Side-chain swaps in a minibinder against a Cryobacterium phosphohydrolase

The target is a phosphohydrolase from Cryobacterium: MNTLSLTHFSQRGQRQGDDSHSSLLLADALRFARTACAGKRDEAGEAAIEHPLRVMAALAREDEKVVALLHDTCASSGPGLAGLRGFVPNRLLMAVTALGHGFEETDEISFRFLLADPIALAVKLACVGDLTDPGRLARLDPFTRRRREIAGAAAARGLGTTLDAIRTPFATP

The starting binder is: MDDDEELDRSEEYLADFLEVLLEAAEDTGDEDSIERLETLLRELENGSGDIEDILEAAAEMYRDFMESDD

Here is the predicted structure of the unmutated complex.
């Protein structure tokens, strides 16, 4: 009943005593995210999987990448977090849970947990940067664009930074 | 008025977070943390605890987990 496909994936290529658990976890997280996003589109009509892929690509650490792939899968109803419990290490599951209110619904409770978790914090900053990217905002209708800008500015303030700082994560010449 | 509306989304979020903390405490065998987290969850569900006190306890335990994970 809650025997999830990710658990089956983890068992298919069993390598007893393997120390490469983070590499297998990243691959399993990617498959989970693709399945969860299948057939869904965002407000700009882009495939829903593209946001978590871009957030993952913006982060350097594999634990951050895993959380980035999974952070949207716990957003709404159903088996999101339940699907992760038997598969994802508790440390990373905590980060996904800290991100669980979503971009526009982050509140004081969420900020306390985000600021305490460097993985969740890094993922949240990259998420805000992706959702408020000027090129992507330009593709949205003016009302949705304004809503995202307001939510992004509020998130940046709660995290002790600014949208400008977030939007230039690669300050290379 | 719906009684579940008084257990709003912030309380659901806090409950989810406490459950994940409890699972982490069980993995380490920290019996004091397990008992404390189970108590906090019951207080939240019953409405008998102050939500701000429960939040502060959860945040402290989360911070302690982050420091001890090294």
């Amino acid at each position: 009943m809650n025997t999830l496909s990710l658990t089956h994936f983890s068992q298919r290529g069993q390598r007893q005593g393997d120390d490469s658990h983070s590499s297998l976890l990243l691959a399993d997280a990617l498959r989970f995210a693709r399945t969860a996003c299948a057939g869904k589109r965002d407000e700009a009509g882009e495939a829903a999987i593209e946001h978590p892929l871009r957030v993952m690509a913006a982060l350097a650490r594999e634990d951050e990448k895993v959380v980035a792939l999974l952070h949207d899968t716990c957003a709404s109803s159903g088996p999101g977090l339940a699907g992760l419990r038997g598969f994802v290490p508790n440390r990373l599951l905590m980060a996904v849970t800290a991100l669980g209110h979503g971009f526009e619904e982050t509140d004081e409770i969420s900020f306390r947990f985000l600021l305490a978790d460097p993985i969740a914090l890094a993922v949240k900053l990259a998420c805000v940067g992706d959702l408020t990217d000027p090129g992507r905002l330009a593709r949205l209708d003016p009302f949705t664009r304004r809503r995202r800008e307001i939510a992004g500015a509020a998130a940046a303030r709660g995290l002790g930074t600014t949208l400008d700082a977030i939007r230039t994560p690669f300050a290379t010449p | 008025m719906d009684d579940d509306e008084e257990l709003d989304r912030s309380e659901e979020y806090l409950a989810d977070f406490l459950e994940v903390l409890l699972e982490a405490a069980e993995d380490t065998g920290d019996e004091d943390s397990i008992e404390r987290l189970e108590t906090l969850l019951r207080e939240l569900e019953n409405g008998s605890g102050d939500i701000e006190d429960i939040l502060e306890a959860a945040a402290e335990m989360y911070r302690d987990f982050m420091e001890s994970d090294d």

The structures and binding effects described here, however plausible, are computed predictions and not measurements.

Suppose someone swaps E19F/L55I into the binder. Is that an upgrade? No, it is predicted to be a wash. Binder E19 forms a salt bridge with target R85, which the uncharged F19 hardly reaches. I55 still rests against target I109 and R112 but loses F113. These losses carry no evident net cost, and the starting design remains the running best.

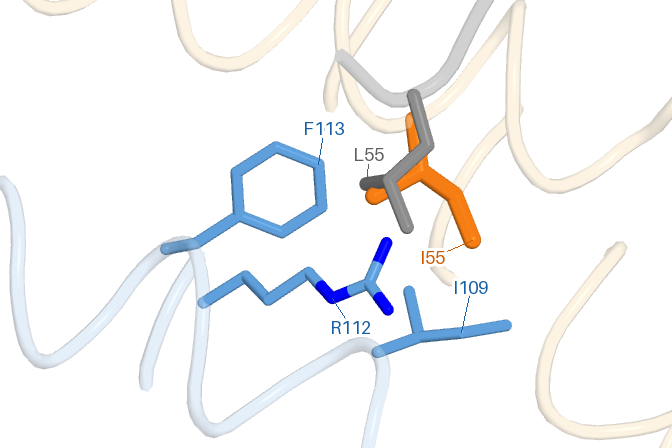
L55I is shown with the old side chain in gray, the new one in orange, and target I109, R112 and F113 in blue. The close-ups each come from a single predicted structure, whose polar contacts are dashed; only those that persist from model to model count as bonds in the text.

Does A24V/Y62F leave binding better or worse than in the running best? Neither; modelled binding looks about equal. The larger V24 settles against target N90 and M94, which alanine only grazes. F62 lacks the tyrosine hydroxyl and gives up the hydrogen bond to target D117, along with contact with A116. Gain and loss may cancel, and neither swap is kept.

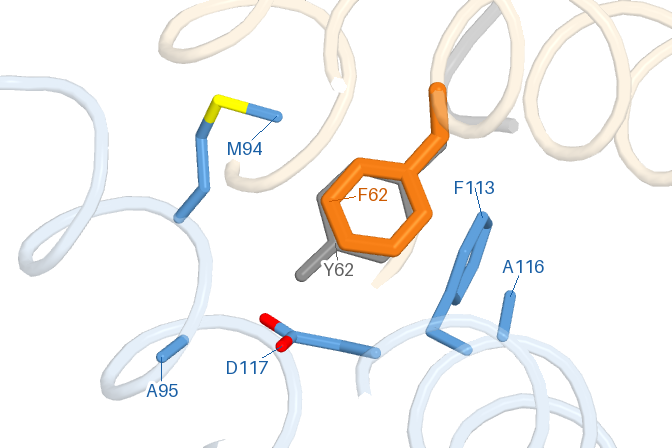
Y62F is shown with target M94, A95, F113, A116 and D117.

If the running best acquires V20T, which way does binding move? Probably nowhere; the prediction stays flat. V20, in the binder's first helix, lies against target L93, M94 and T97. Threonine, similar in shape but polar, keeps only M94. This design tolerates the change but gains nothing, so valine stays.

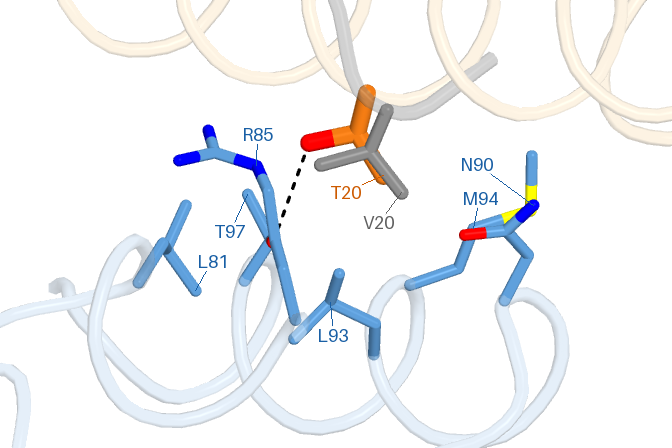
V20T is shown with target L81, R85, N90, L93, M94 and T97.

True or false: E23L/A59L costs the binder some of its binding? False; predicted binding rises greatly, and this mutant becomes the running best. L23 trades a salt bridge with target R85 and a backbone hydrogen bond to N90 for packing against R85. In the binder's third helix, L59 reaches target R112 and F113, whereas alanine only brushes F113. Binder Y13 also gains a hydrogen bond to target E105 and contact with D107.

Arginine has a hydrocarbon stalk beneath its charged tip, so leucine can suit both R85 and R112. Burying more nonpolar surface is a likely reason for the gain, though neither swap can be credited alone.

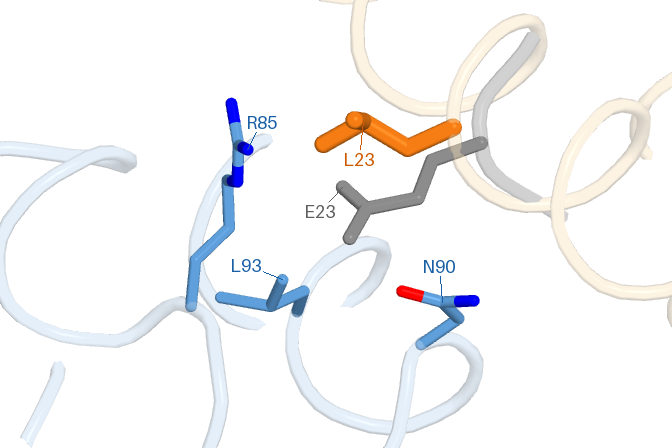
E23L is shown with target R85, N90 and L93.

Does Y62W rate as positive, negative or null for affinity? Positive, by the prediction, and the swap joins the running best. Tryptophan keeps the tyrosine's packing against target M94 and F113, and its ring NH can still donate a hydrogen bond to D117. It gives up packing against D117 and a hydrogen bond to the M94 backbone. The broader ring may cover this nonpolar patch better, but the contacts alone do not explain the gain.

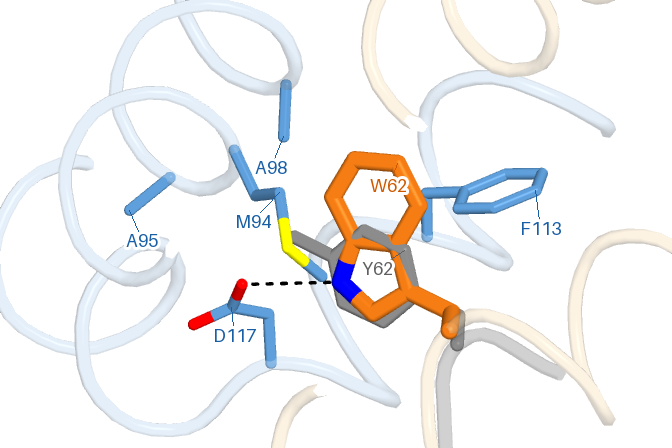
Y62W is shown with target M94, A95, A98, F113 and D117.

Is binding lost with D16N/F17W? Yes, computed binding declines sharply, and the mutant is dropped. Binder F17 nestles among target T97, A98, H101, I109, S110 and F113, whereas W17 retains only F113. N16 loses the aspartate's hydrogen bond to target H101. The binder also shifts on the target, and its W62 no longer bonds to D117. Tryptophan may be too bulky for this site, though its effect cannot be separated from that of D16N.

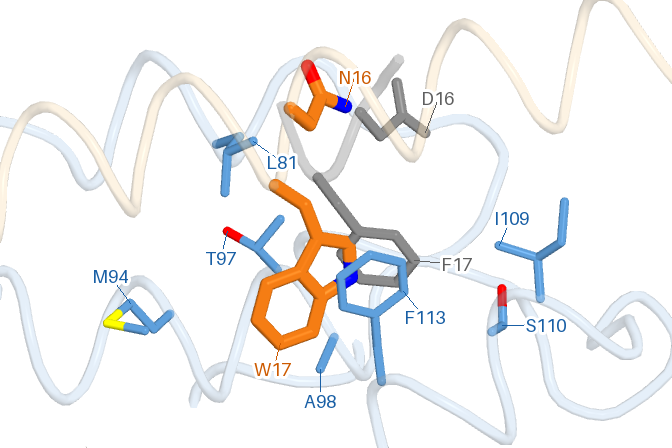
D16N/F17W is shown with target L81, M94, T97, A98, I109, S110 and F113.

Suppose V20T goes into the present running best. Is that an upgrade? No, it is a large predicted downgrade, so valine stays. T20 touches target L93, M94 and T97 just as valine does, and even adds a hydrogen bond to T97. Burying a hydroxyl among nonpolar neighbours may cost more than that bond repays. In the starting design threonine sits less snugly against the target, which could explain why it is tolerated there.

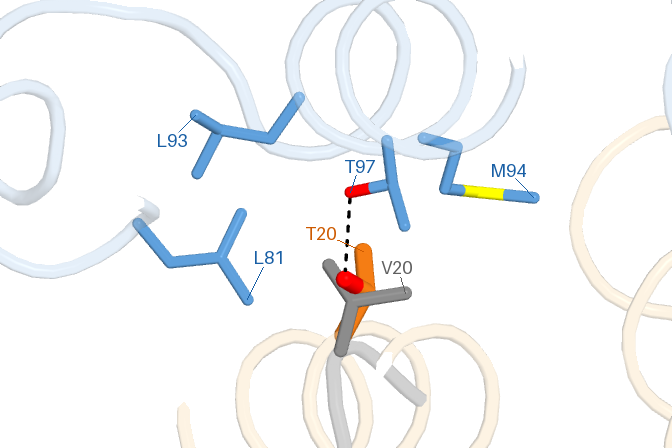
V20T is shown with target L81, L93, M94 and T97.

Does Y13H make the binder hold its target better or worse? Neither; predicted binding is about level, and tyrosine stays. Binder Y13 lies against target H101, E105 and D107 and hydrogen-bonds to E105. Histidine lets go of E105 but bonds to H101 and D107, so this polar target loop seems to accept either ring.

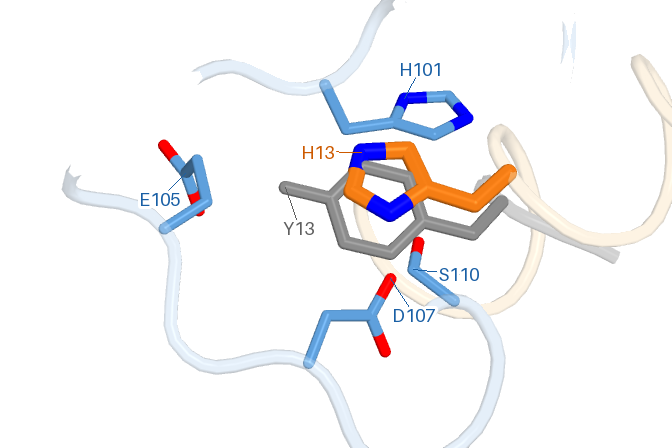
Y13H is shown with target H101, E105, D107 and S110.

If the running best takes on S10Q/M66L, where does binding go? Downward, in the prediction, and both swaps are discarded. Q10 keeps the hydrogen bond to target D107 and adds contact with I109. L66 stays on target R91 and D117 while exchanging P118 for M94. The trouble may lie elsewhere: binder E6 now sits near target D107, bringing negative charges together, and binder W62 loses its hydrogen bond to D117.

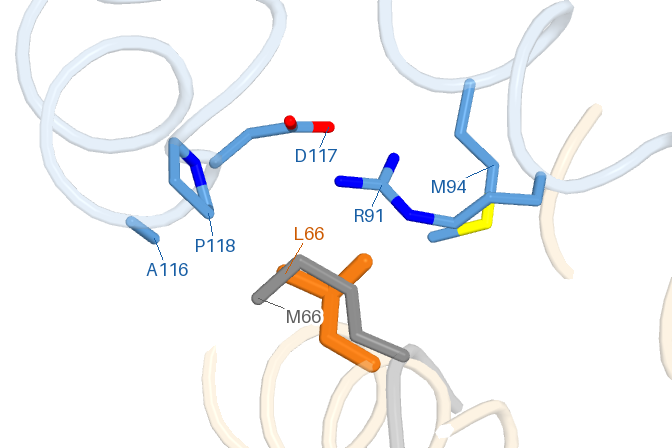
M66L is shown with target R91, M94, A116, D117 and P118.

True or false: Y13G/L23Y costs some binding? True; the modelled loss is large, and the running best stands. G13 has no side chain to hold target H101, E105 and D107, and glycine also tends to weaken a helix. The hydrogen bonds from binder S10 to target D107 and from binder W62 to target D117 disappear too. Y23 adds contact with target L81 and L93 and a backbone hydrogen bond to R85, which also pairs with binder E26. Losing the ring at position 13 plausibly outweighs these gains, though neither swap is tested alone.

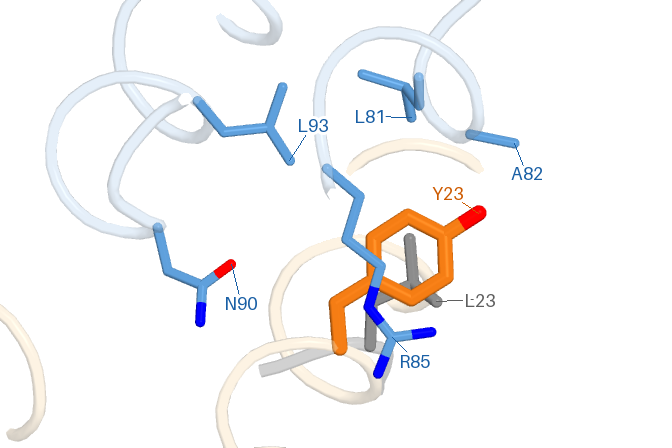
L23Y is shown with target L81, A82, R85, N90 and L93.

Is F17Y/D27T positive, negative or null for affinity? Null, as computed, so neither swap is kept. Y17 gains a hydrogen bond to target H101 but loses contact with A98 and S110, perhaps an even trade. T27 preserves the aspartate's hydrogen bond to target N90.

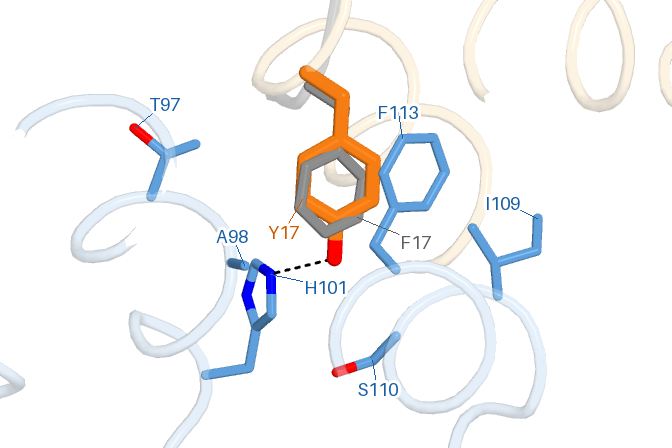
F17Y is shown with target T97, A98, H101, I109, S110 and F113.

Is binding lost with A24V/D27T? No, it is predicted to be preserved. V24 adds target M94 to the alanine's contact with N90, while T27 this time loses the hydrogen bond to N90. Extra packing may offset the missing bond, and the running best is unchanged.

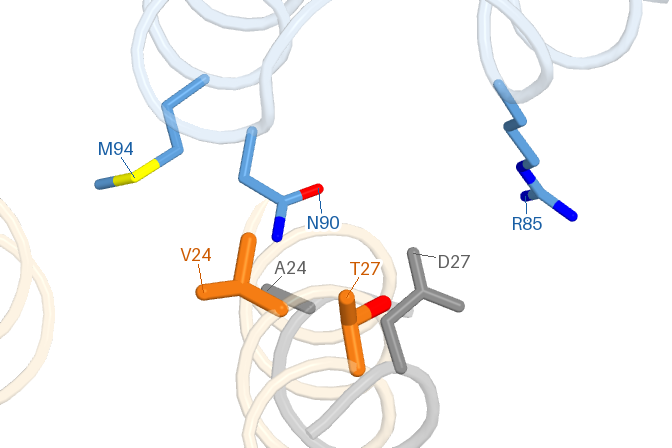
A24V/D27T is shown with target R85, N90 and M94.

Suppose someone swaps in F17M/D69S. Is that an upgrade? Yes, a predicted upgrade, and this mutant becomes the running best. M17 keeps target T97, A98 and F113 but releases H101, I109 and S110. Binder Y13 leaves target D107, now lying against A98 and I109 and hydrogen-bonding to the A98 backbone. S69 touches target R91 as aspartate does, while binder R9 loses a salt bridge to target E105. The slimmer, flexible methionine may make room for Y13, although D69S could share the credit.

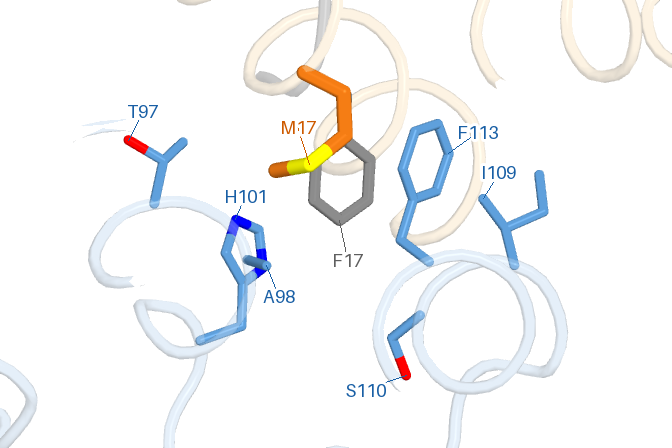
F17M is shown with target T97, A98, H101, I109, S110 and F113.

Does V20T/R63K leave binding better or worse? Worse, according to the prediction, and the mutant is set aside. T20 again keeps the valine's neighbours and bonds to target T97, while K63 makes firmer contact with target A116 than arginine does. Elsewhere, binder W62 loses its hydrogen bond to target D117, and binder S10 and F65 part from target I109 and N90, respectively. This pair alone cannot show which swap is responsible.

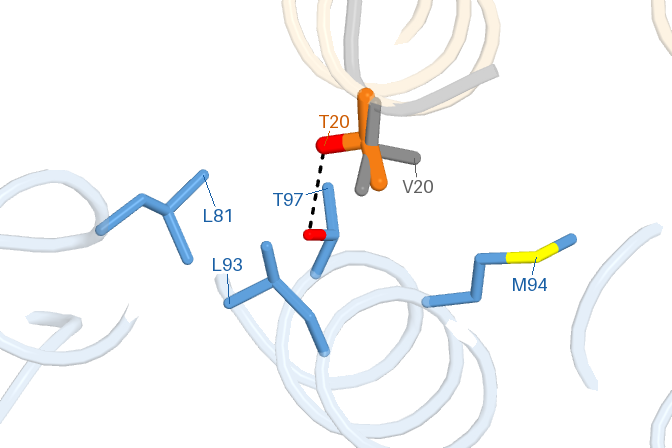
V20T is shown beside target L81, L93, M94 and T97.

If the running best acquires V20T by itself, which way does binding move? Downward, as modelled, so V20 is retained. The hydrogen bond to target T97 forms again, and binder S10 and W62 again lose their contact with target I109 and bond to D117. Threonine is thus enough to cause a decline without R63K, which fits the idea that this patch, when closely packed, prefers a methyl group to a hydroxyl.

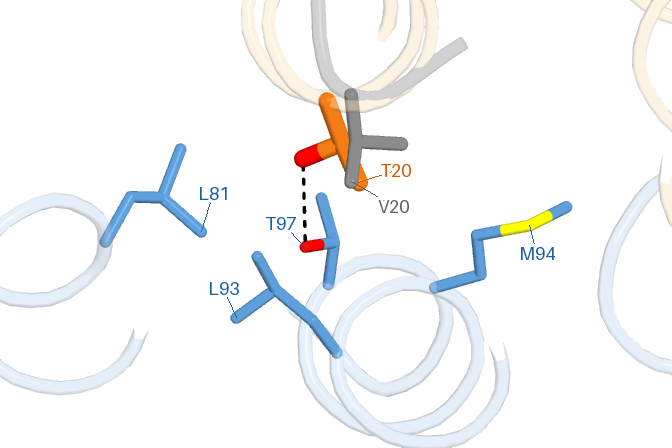
V20T is shown among target L81, L93, M94 and T97.

True or false: E56N/W62Y costs some binding? False; computed binding is retained, though with no gain the swaps are not kept. N56 gives up the salt bridge to target R112. Y62, like tryptophan, covers target M94 and F113 and bonds to D117. Binder R9 regains its salt bridge with target E105, while binder D16 loses its bond to target H101. These changes may balance, or tryptophan's earlier advantage may depend on its surroundings.

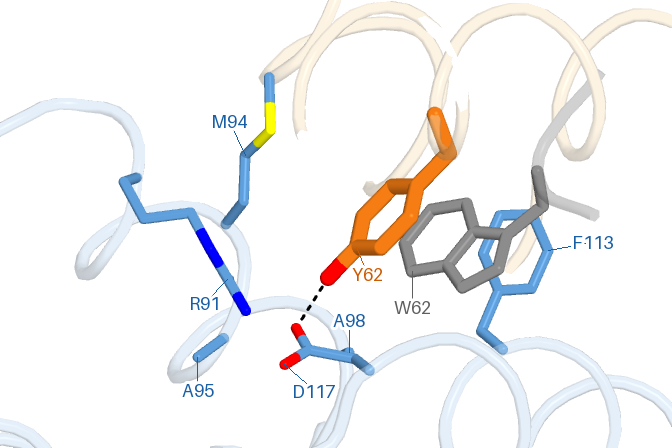
W62Y is shown with target R91, M94, A95, A98, F113 and D117.

Does A24V/M66L rate as positive, negative or null for affinity? Null, in the prediction, and the running best stands. V24 again adds contact with target M94, while L66 keeps target R91 and D117 but loses P118. These modest exchanges among nonpolar side chains appear to even out.

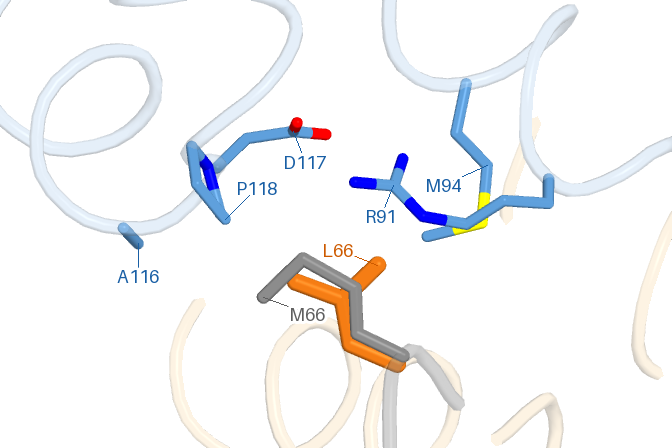
M66L is shown beside target R91, M94, A116, D117 and P118.

The overall best carries F17M/E23L/A59L/Y62W/D69S. Its interface is modelled with confidence, and it is predicted to bind far better than the start.

Its sequence is: MDDDEELDRSEEYLADMLEVLLLAAEDTGDEDSIERLETLLRELENGSGDIEDILEAALEMWRDFMESSD

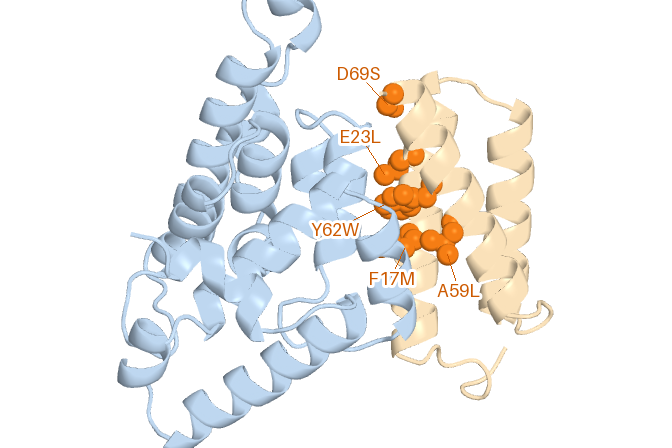
The whole final complex is shown with the target in pale blue, the binder in pale orange, and the side chains that differ from the start as orange spheres.

The predictions favor a binder whose first and third helices cover the target's surface around L93, M94, A98, I109 and F113 with nonpolar side chains. On the first helix, they favor a hydrogen-bonding ring at position 13 and valine at 20. Methionine at 17 does best, in company with serine at 69. Leucines at 23 and 59, introduced together against target R85, R112 and F113, bring the largest predicted gain. Binder position 62 suits an aromatic ring that can bond to target D117, with tryptophan ahead in the only direct comparison. That bond vanishes in most of the weaker mutants, although A24V/Y62F does without it at no net cost.

Salt bridges from binder positions 19, 23 and 56 appear replaceable, and position 24 accepts alanine or valine. The predictions argue against threonine at 20 in the improved designs and, less certainly because the swaps come in pairs, against tryptophan at 17, glycine at 13 and changes that bring an acidic side chain near target D107.